# Designing a nanobody against a four helix bundle protein

Our target is a four helix bundle protein from Candidatus Kerfeldbacteria.

Here is the target sequence: MKEFKNYKDLDIWKKSFAFGLMIFDLCKKIPDNSVNRVLINQIIRSVTSIAGNIAEGSGASTKKDFINYLNNARKSAIETDNWRVFIFKTNQIASSSKEMLKAKSEEIIRILTTIIKNSKK

And here is the starting binder, a nanobody: DVQLVESGGGLVQPGGSLRLSCAASESISNFLSLAWYRQGPGEQRELVAVITVWDDTDYADSVKGRFTISRDNAKNMVYLLMSNLRPEDTAVYYCNRLDAEPWGQGTQVTVSS

Predicted structure:
Amino acid sequence: MKEFKNYKDLDIWKKSFAFGLMIFDLCKKIPDNSVNRVLINQIIRSVTSIAGNIAEGSGASTKKDFINYLNNARKSAIETDNWRVFIFKTNQIASSSKEMLKAKSEEIIRILTTIIKNSKK
Amino acid sequence: DVQLVESGGGLVQPGGSLRLSCAASESISNFLSLAWYRQGPGEQRELVAVITVWDDTDYADSVKGRFTISRDNAKNMVYLLMSNLRPEDTAVYYCNRLDAEPWGQGTQVTVSS
Repeated sequence: MKEFKNYKDLDIWKKSFAFGLMIFDLCKKIPDNSVNRVLINQIIRSVTSIAGNIAEGSGASTKKDFINYLNNARKSAIETDNWRVFIFKTNQIASSSKEMLKAKSEEIIRILTTIIKNSKK
Repeated sequence: DVQLVESGGGLVQPGGSLRLSCAASESISNFLSLAWYRQGPGEQRELVAVITVWDDTDYADSVKGRFTISRDNAKNMVYLLMSNLRPEDTAVYYCNRLDAEPWGQGTQVTVSS
């Protein structure tokens, strides 16, 4: 079993954490209304869970447990993408920001999907 | 910023072999997976081979049985051993962190009759 000295060294953790900060910035820019408060609450919870599950998985005692945490991270990434779509459809967001956030969301899902698929479990 | 530098490309005859190398600027154990991609003239970049931190491997159908991906943690190197090369393997080959920016310069492999 591979153990990592510091989860912060993991590339996918760094990418997920940075994506979380980008989502925080998005949330600061949309109007403060009752619908957006629900969407903000949901997306902050799910996006922080991506990096959170990767960090927790890095301390797992077995490869199988680590893969299970990575699968939870992937589920959180998909949920984050769902809330991103809601936010994009219900708010005016600059085109460049929409393209960048969409690309980063898809990248994280792609990386996690590929790792899990190729781990032979 | 992570740098992945490809090398080992060249001109070979059909049926020949090459070993591509990917040098990393930091420990390759920081990446849960690394991969080789290739891009032929006028084509989109395609995944060729993947290796995980646990040494699981997978290959595109077009290269199965001919290519072998491996890694050496001590040297911070990832390799692609290519055997029985065909003209359709002609491409620029890239080492990457699973389709993530930035991409390296790549290394050209040319298989000519």

Every structure and binding effect I describe is predicted by computation, not measured at the bench.

Variant 1. We begin in the binder's CDR1 loop, with isoleucine in place of Ser33, which only grazes the target's Ile115. Per the model, binding moves upward from the starting design. Ile33 rests against both Thr114 and Ile115 of the target, so a branched, nonpolar side chain probably covers helix surface that serine leaves open. We keep it, and this variant becomes the template, the best design so far, on which the next mutation is made.

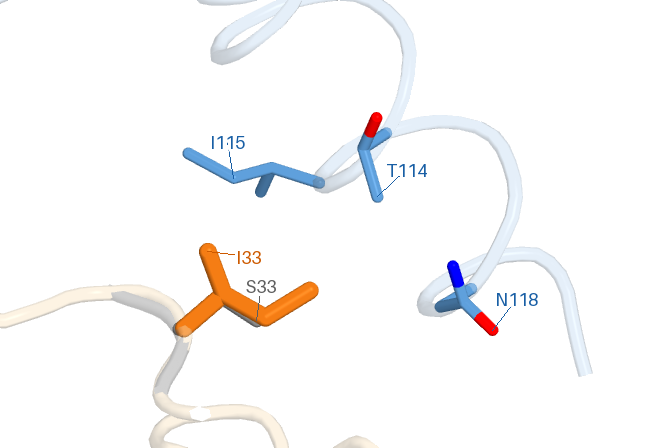
Isoleucine (new, orange) in place of Ser33 (old, gray), with target residues Thr114, Ile115 and Asn118 in blue. Dashes in these pictures mark polar contacts in a single prediction; the text goes by what most predictions agree on, which may be fewer bonds.

Variant 2. Next comes leucine in place of the binder's Phe31, whose ring lies against the target's Asp11. This mutant should bind less avidly than the template. Leucine still meets Asp11, so the contacts don't explain the drop; perhaps the flat ring supports the shape of CDR1 better.

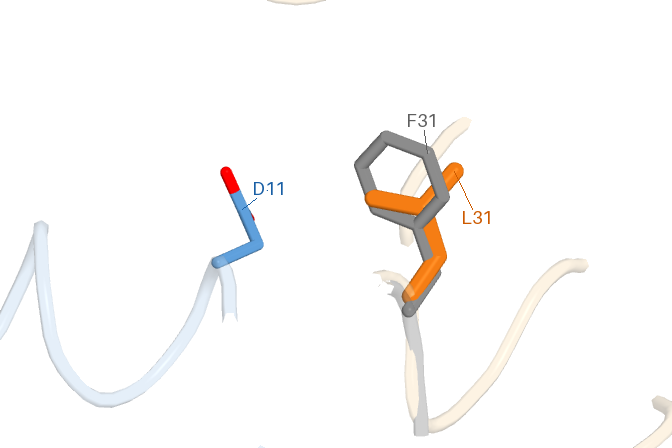
Leucine in place of Phe31, with the target's Asp11.

Variant 3. Now take tyrosine in place of the binder's Ile33, which sits on the target's Thr114 and Ile115. The prediction: likely a poorer binder than the template. Tyrosine keeps both partners and also reaches the target's Asn118. My inference is that its long ring fits this spot less comfortably than compact isoleucine, despite touching more.

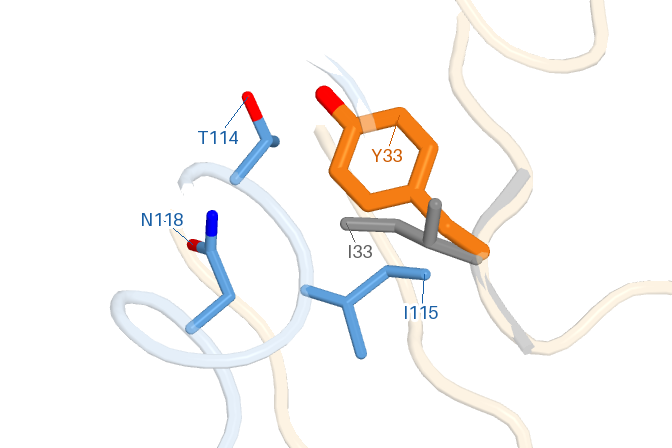
Tyrosine in place of Ile33, with the target's Thr114, Ile115 and Asn118.

Variant 4. In CDR3, we have lysine in place of Arg97. The arginine leans on the target's Asp11 and forms a salt bridge with it, close to the like charge of the target's Lys15. In the model, this variant looks like neither a better nor a worse binder than the template. Lysine retains the bridge and the awkward neighbor, suggesting that the positive charge is what counts. Elsewhere, the binder's Trp54 picks up the target's Met1, and its Asp99 gains a backbone hydrogen bond to the target's Arg110. The template keeps arginine.

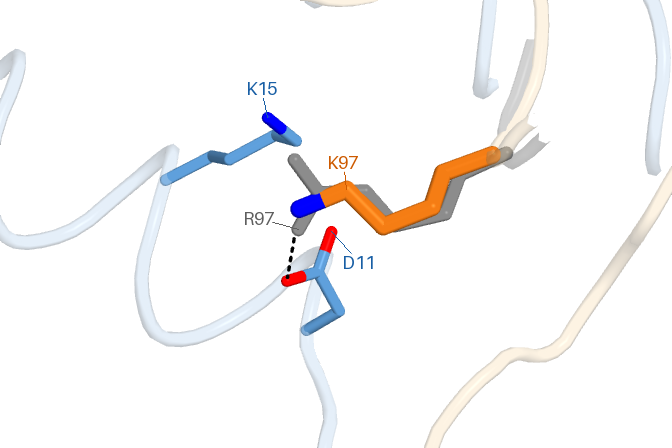
Lysine in place of Arg97, with the target's Asp11 and Lys15.

Variant 5. What about proline in place of the binder's Ile33, against the target's Thr114 and Ile115? Modelled binding falls far below the template's. No reliable arrangement of the complex emerges, so we have no new contacts to read. Proline restricts the backbone and lacks an amide hydrogen, which may distort this end of CDR1.

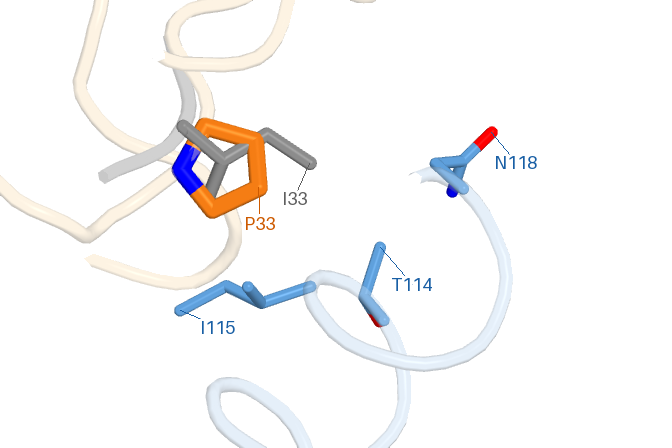
Proline in place of Ile33, overlaid on the earlier design's pose, with the target's Thr114, Ile115 and Asn118.

Variant 6. Next door, we have aspartate in place of the binder's Leu32, which nestles among the target's Ile12, Phe66, Leu70 and Ile115. This mutant should bind far less avidly than the template. The model cannot place it with any certainty. Those target residues are all hydrophobic, and burying a charge among them is probably very costly.

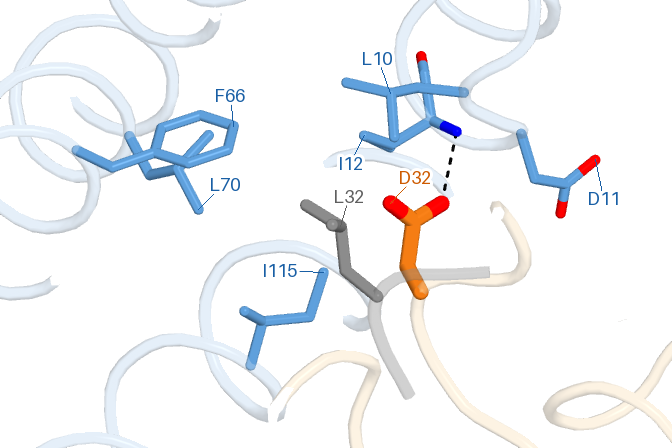
Aspartate in place of Leu32, with target residues including Ile12, Phe66, Leu70 and Ile115.

Variant 7. Here the binder has methionine in place of Phe31, the ring beside the target's Asp11. The computed verdict: likely a poorer binder than the template. Methionine only brushes Asp11, and a flexible chain presumably offers less support than a rigid aromatic face.

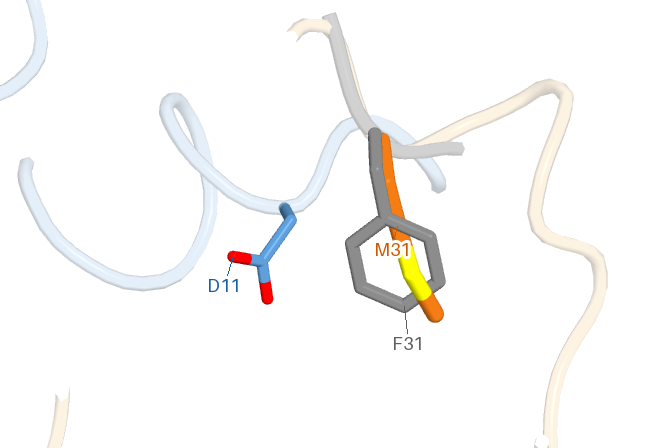
Methionine in place of Phe31, with the target's Asp11.

Variant 8. At that same contact with the target's Asp11, consider arginine in place of Phe31. In the prediction, this looks like a much worse binder than the template. Arginine touches Asp11 without forming a salt bridge, and the bridge from the binder's Glu26 to the target's Lys14 disappears. Exchanging the ring for a charged chain may unsettle the wider loop.

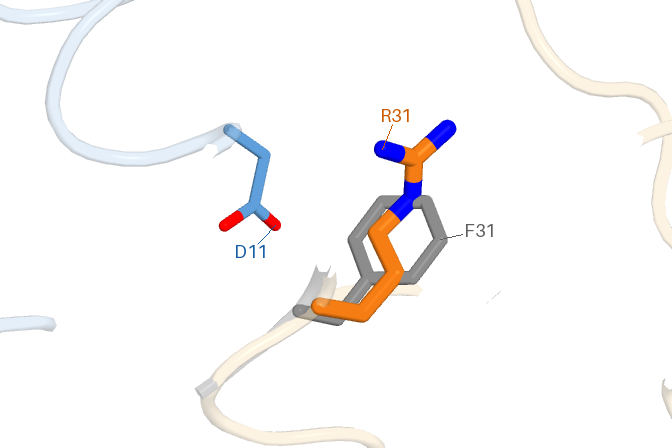
Arginine in place of Phe31, with the target's Asp11.

Variant 9. Over in CDR3, we have tryptophan in place of Asp99, which forms a salt bridge with the target's Arg110. Per the model, binding moves downward from the template. Tryptophan finds no lasting partner, and the binder's Glu26 again loses its bridge to the target's Lys14. The likely cost is giving up charge pairing with no packing in return.

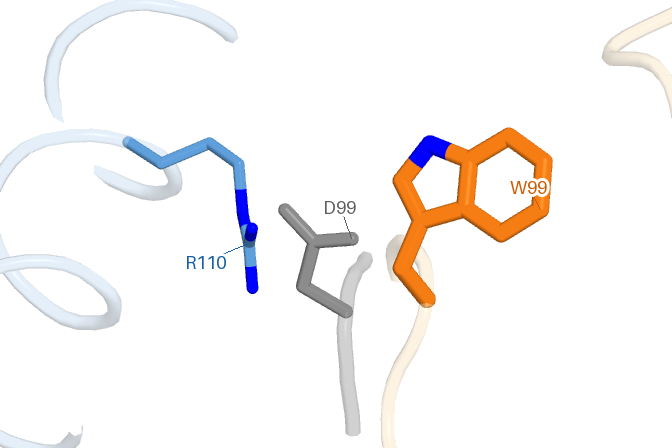
Tryptophan in place of Asp99, with the target's Arg110.

Variant 10. Two CDR2 mutations arrive together: asparagine in place of Trp54, and tryptophan in place of Thr57. Trp54 spreads across the target's Lys63, Phe66, Ile67 and Ser119, while Thr57 just skims the target's Lys121. The double mutant should bind far less avidly than the template. Its position on the target is unresolved. I suspect the loss of the broad ring at 54, but this pair cannot separate the two effects.

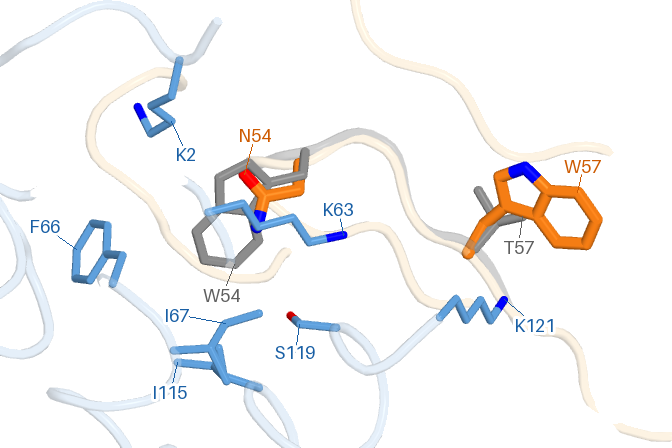
Asparagine in place of Trp54 and tryptophan in place of Thr57, overlaid on the earlier pose, with target residues including Lys63, Phe66 and Lys121.

Variant 11. Now the binder has just glutamate in place of Trp54, the ring covering the target's Lys63, Phe66, Ile67 and Ser119. The prediction: likely a far poorer binder than the template. Again there is no trustworthy complex. Glutamate could in principle pair with Lys63, but this patch appears to need the large aromatic surface.

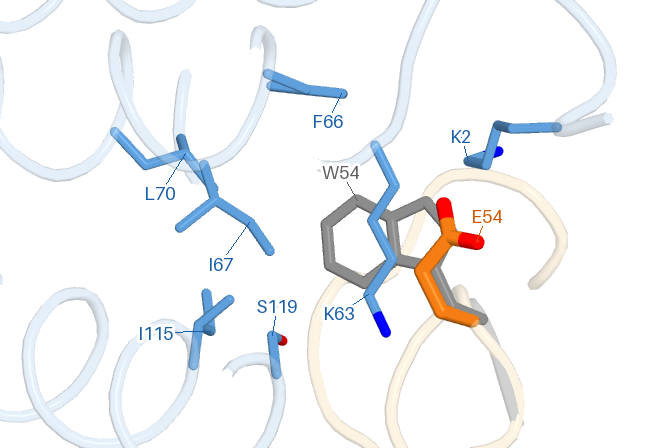
Glutamate in place of Trp54, overlaid on the earlier pose, with target residues including Lys63, Phe66, Ile67 and Ser119.

Variant 12. In CDR3, take arginine in place of Leu98 together with glutamate in place of Asp99. Leu98 lies on the target's Thr114, and Asp99 pairs with the target's Arg110. To the model, this looks like a much worse binder than the template. It yields no dependable contacts. The new arginine may be repelled by Arg110, or the longer acid may sit badly; we can't assign the blame.

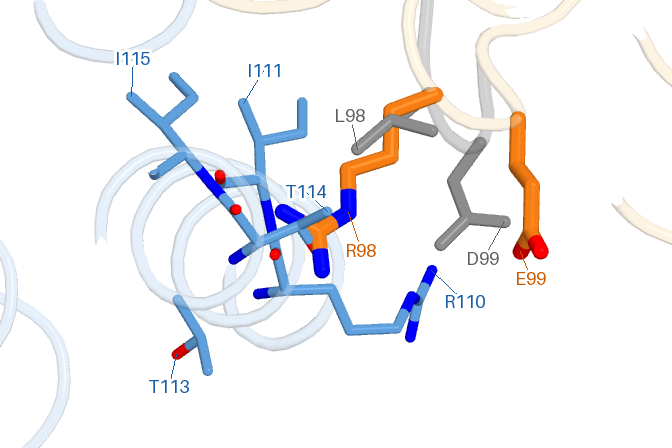
Arginine in place of Leu98 and glutamate in place of Asp99, overlaid on the earlier pose, with target residues including Arg110, Ile111 and Thr114.

Variant 13. Next is arginine in place of Asp56, a CDR2 residue that forms a salt bridge with the target's Lys63 and touches its Ser119. Computed binding moves downward relative to the template. Arginine reaches the target's Lys121 and hydrogen bonds to its backbone, but also brings positive charge close to Lys63. Turning attraction into repulsion probably outweighs the new contact.

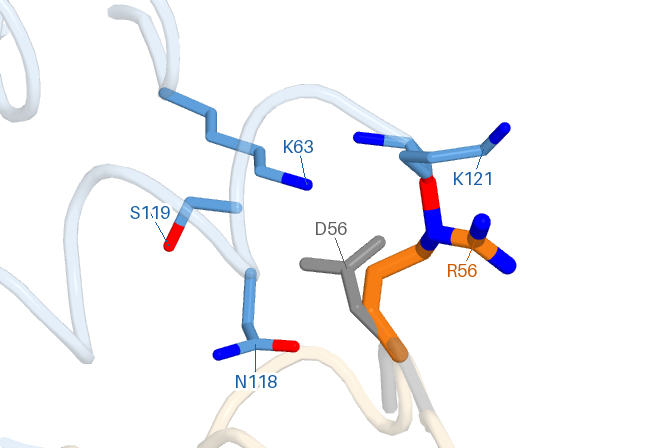
Arginine in place of Asp56, with the target's Lys63, Asn118, Ser119 and Lys121.

Variant 14. We return to CDR1 for histidine in place of Leu32, amid the target's Ile12, Phe66, Leu70 and Ile115. This mutant should bind less avidly than the template. On the target, histidine keeps Phe66 and Ile115 and adds Leu10, but lets go of Ile12 and Leu70. Its polar ring seems a poor match for such an oily pocket, even though the binder's Ser29 and Asn30 gain hydrogen bonds to the target's Lys5.

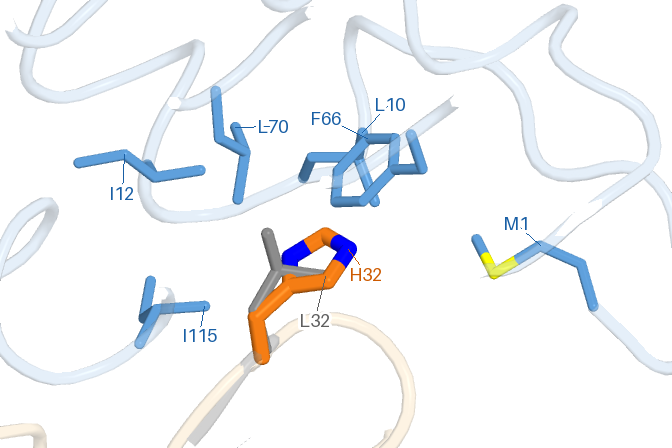
Histidine in place of Leu32, with target residues including Leu10, Ile12, Phe66, Leu70 and Ile115.

Variant 15. Now consider leucine in place of Ala100, a CDR3 residue that scarcely reaches the target's Lys15 and Glu107. The prediction: likely a better binder than the template. Leucine settles against both, and against the target's Ile111, probably burying that side chain along with the carbon stems of the charged pair. Elsewhere in the binder, Asp99 gains a backbone hydrogen bond to the target's Arg110, Arg97 is no longer close to Lys15, and Thr52 leaves the target's Asn118. Leu100 joins Ile33 in the template.

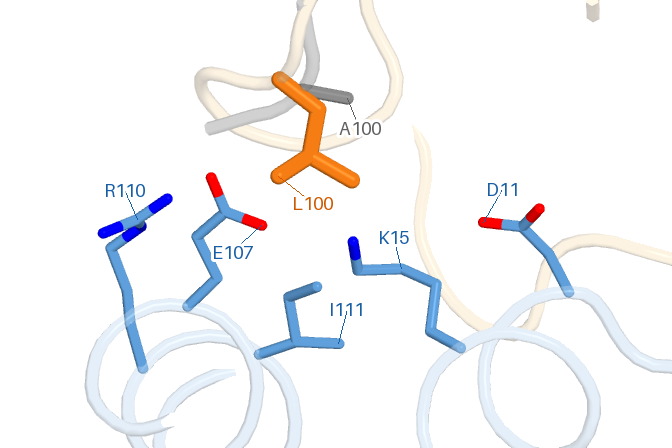
Leucine in place of Ala100, with target residues including Lys15, Glu107 and Ile111.

Variant 16. Here we have tryptophan in place of the binder's Arg97, the salt bridge partner of the target's Asp11. In the model, it looks like a far worse binder than the template. The bridge is gone, and the ring merely grazes the target's Lys15. The target's Asn118 trades the binder's Asp56 for Thr52, and the binder's Asp99 loses its backbone hydrogen bond. Since lysine is tolerated here, the missing charge is a likely cause, perhaps compounded by bulk.

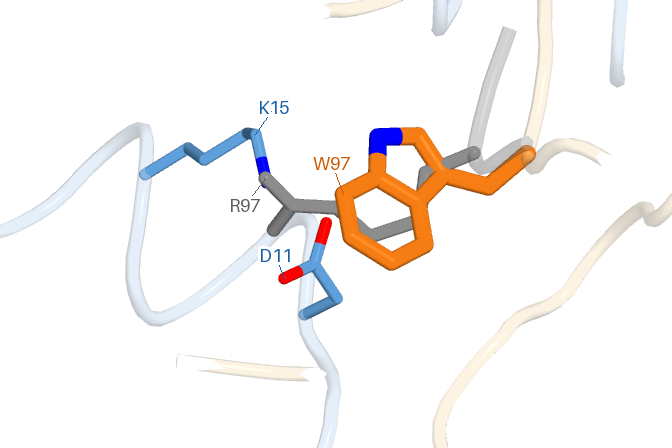
Tryptophan in place of Arg97, with the target's Asp11 and Lys15.

Variant 17. This one combines tryptophan in place of Leu32 in CDR1 with leucine in place of Val50 in CDR2. Leu32 contacts the target's Phe4, Leu10, Ile12, Phe66, Leu70 and Ile115; Val50 hardly meets the target's Asn118. Per the model, binding moves upward from the template. Trp32 exchanges Phe4 and Ile115 for the target's Ile54 and Ser58, and Leu50 now rests on Asn118. Nearby, the binder's Val53 shifts from the target's Phe4 to Phe66, its Trp54 from the target's Ile67 to Thr62, and its Asp58 reaches the target's Lys121. Fuller packing plausibly explains the gain, though neither mutation can take sole credit. Both enter the template.

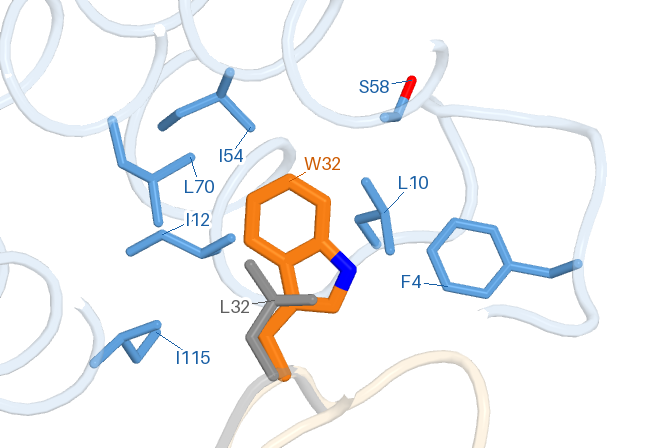
Tryptophan in place of Leu32, with target residues including Leu10, Ile12, Ile54, Ser58 and Leu70.

Variant 18. Take lysine in place of Asn30, a CDR1 residue that touches the target's Asp9 and shares a backbone-to-backbone hydrogen bond with its Asp11. This mutant should bind less avidly than the template. Both contacts survive, with no added salt bridge, while the binder's Asp58 loses its packing against the target's Lys121. The local contacts offer no clear explanation.

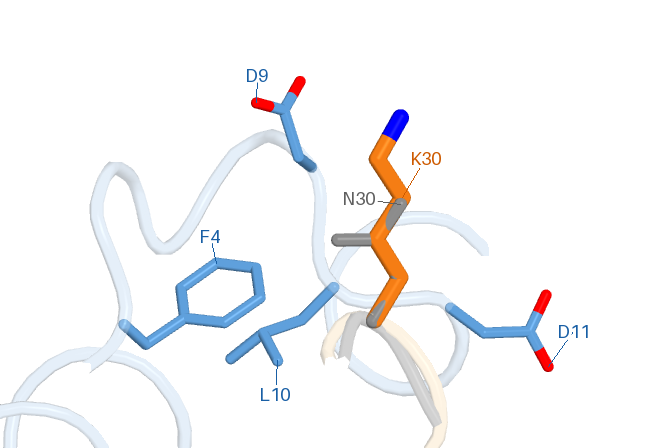
Lysine in place of Asn30, with the target's Phe4, Asp9, Leu10 and Asp11.

Variant 19. Now we have glutamate in place of the binder's Phe31, which lies against the target's Asp11. The computed verdict: likely a far poorer binder than the template. The model settles on no convincing complex. Removing the ring and setting one acid beside another probably both hurt.

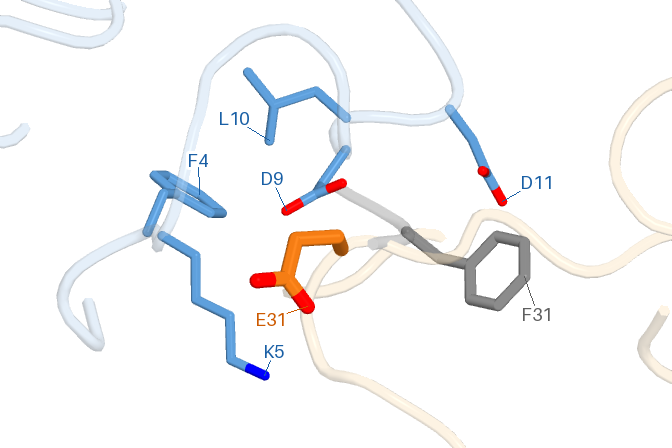
Glutamate in place of Phe31, with target residues including Lys5, Asp9 and Asp11.

The best design overall is variant 17, which carries Trp32, Ile33, Leu50 and Leu100. Its complex is modelled with confidence, and it is predicted to bind far better than the starting nanobody.

Here is its sequence: DVQLVESGGGLVQPGGSLRLSCAASESISNFWILAWYRQGPGEQRELVALITVWDDTDYADSVKGRFTISRDNAKNMVYLLMSNLRPEDTAVYYCNRLDLEPWGQGTQVTVSS

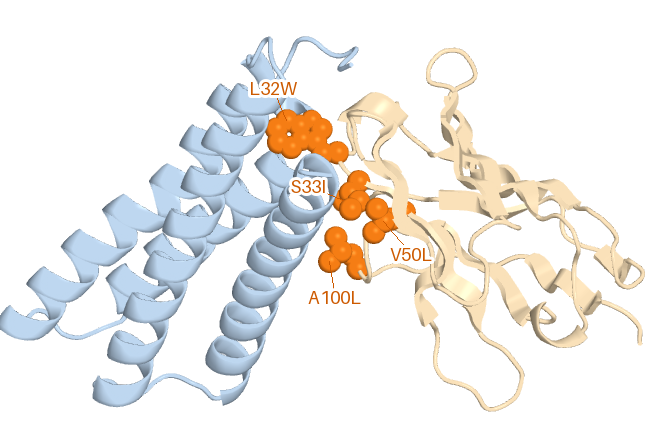
The whole final complex, with the target in pale blue, the binder in pale orange and the side chains that differ from the start as orange spheres.

So what does this target want from a binder? The predictions favor well-fitted hydrophobic side chains. Binder position 32 suits a large nonpolar residue in the pocket around the target's Ile12, Phe66 and Leu70, and the best result pairs tryptophan there with leucine at 50. Position 33 favors compact isoleucine against the target's Thr114 and Ile115, and position 100 favors leucine reaching the target's Ile111. The binder's aromatic Phe31 and Trp54 outperform every replacement tried, and its Asn30 is worth keeping too, as is Leu98 on weaker evidence.

Around that core, the predictions favor complementary charges: arginine or lysine at binder position 97 for the target's Asp11, aspartate at 56 for the target's Lys63, and aspartate at 99 beside the target's Arg110. They argue against polar or charged residues at 32, proline or tyrosine at 33, a charge of either sign at 31, an acid at 54, and trading a salt bridge for bulk or for a like charge.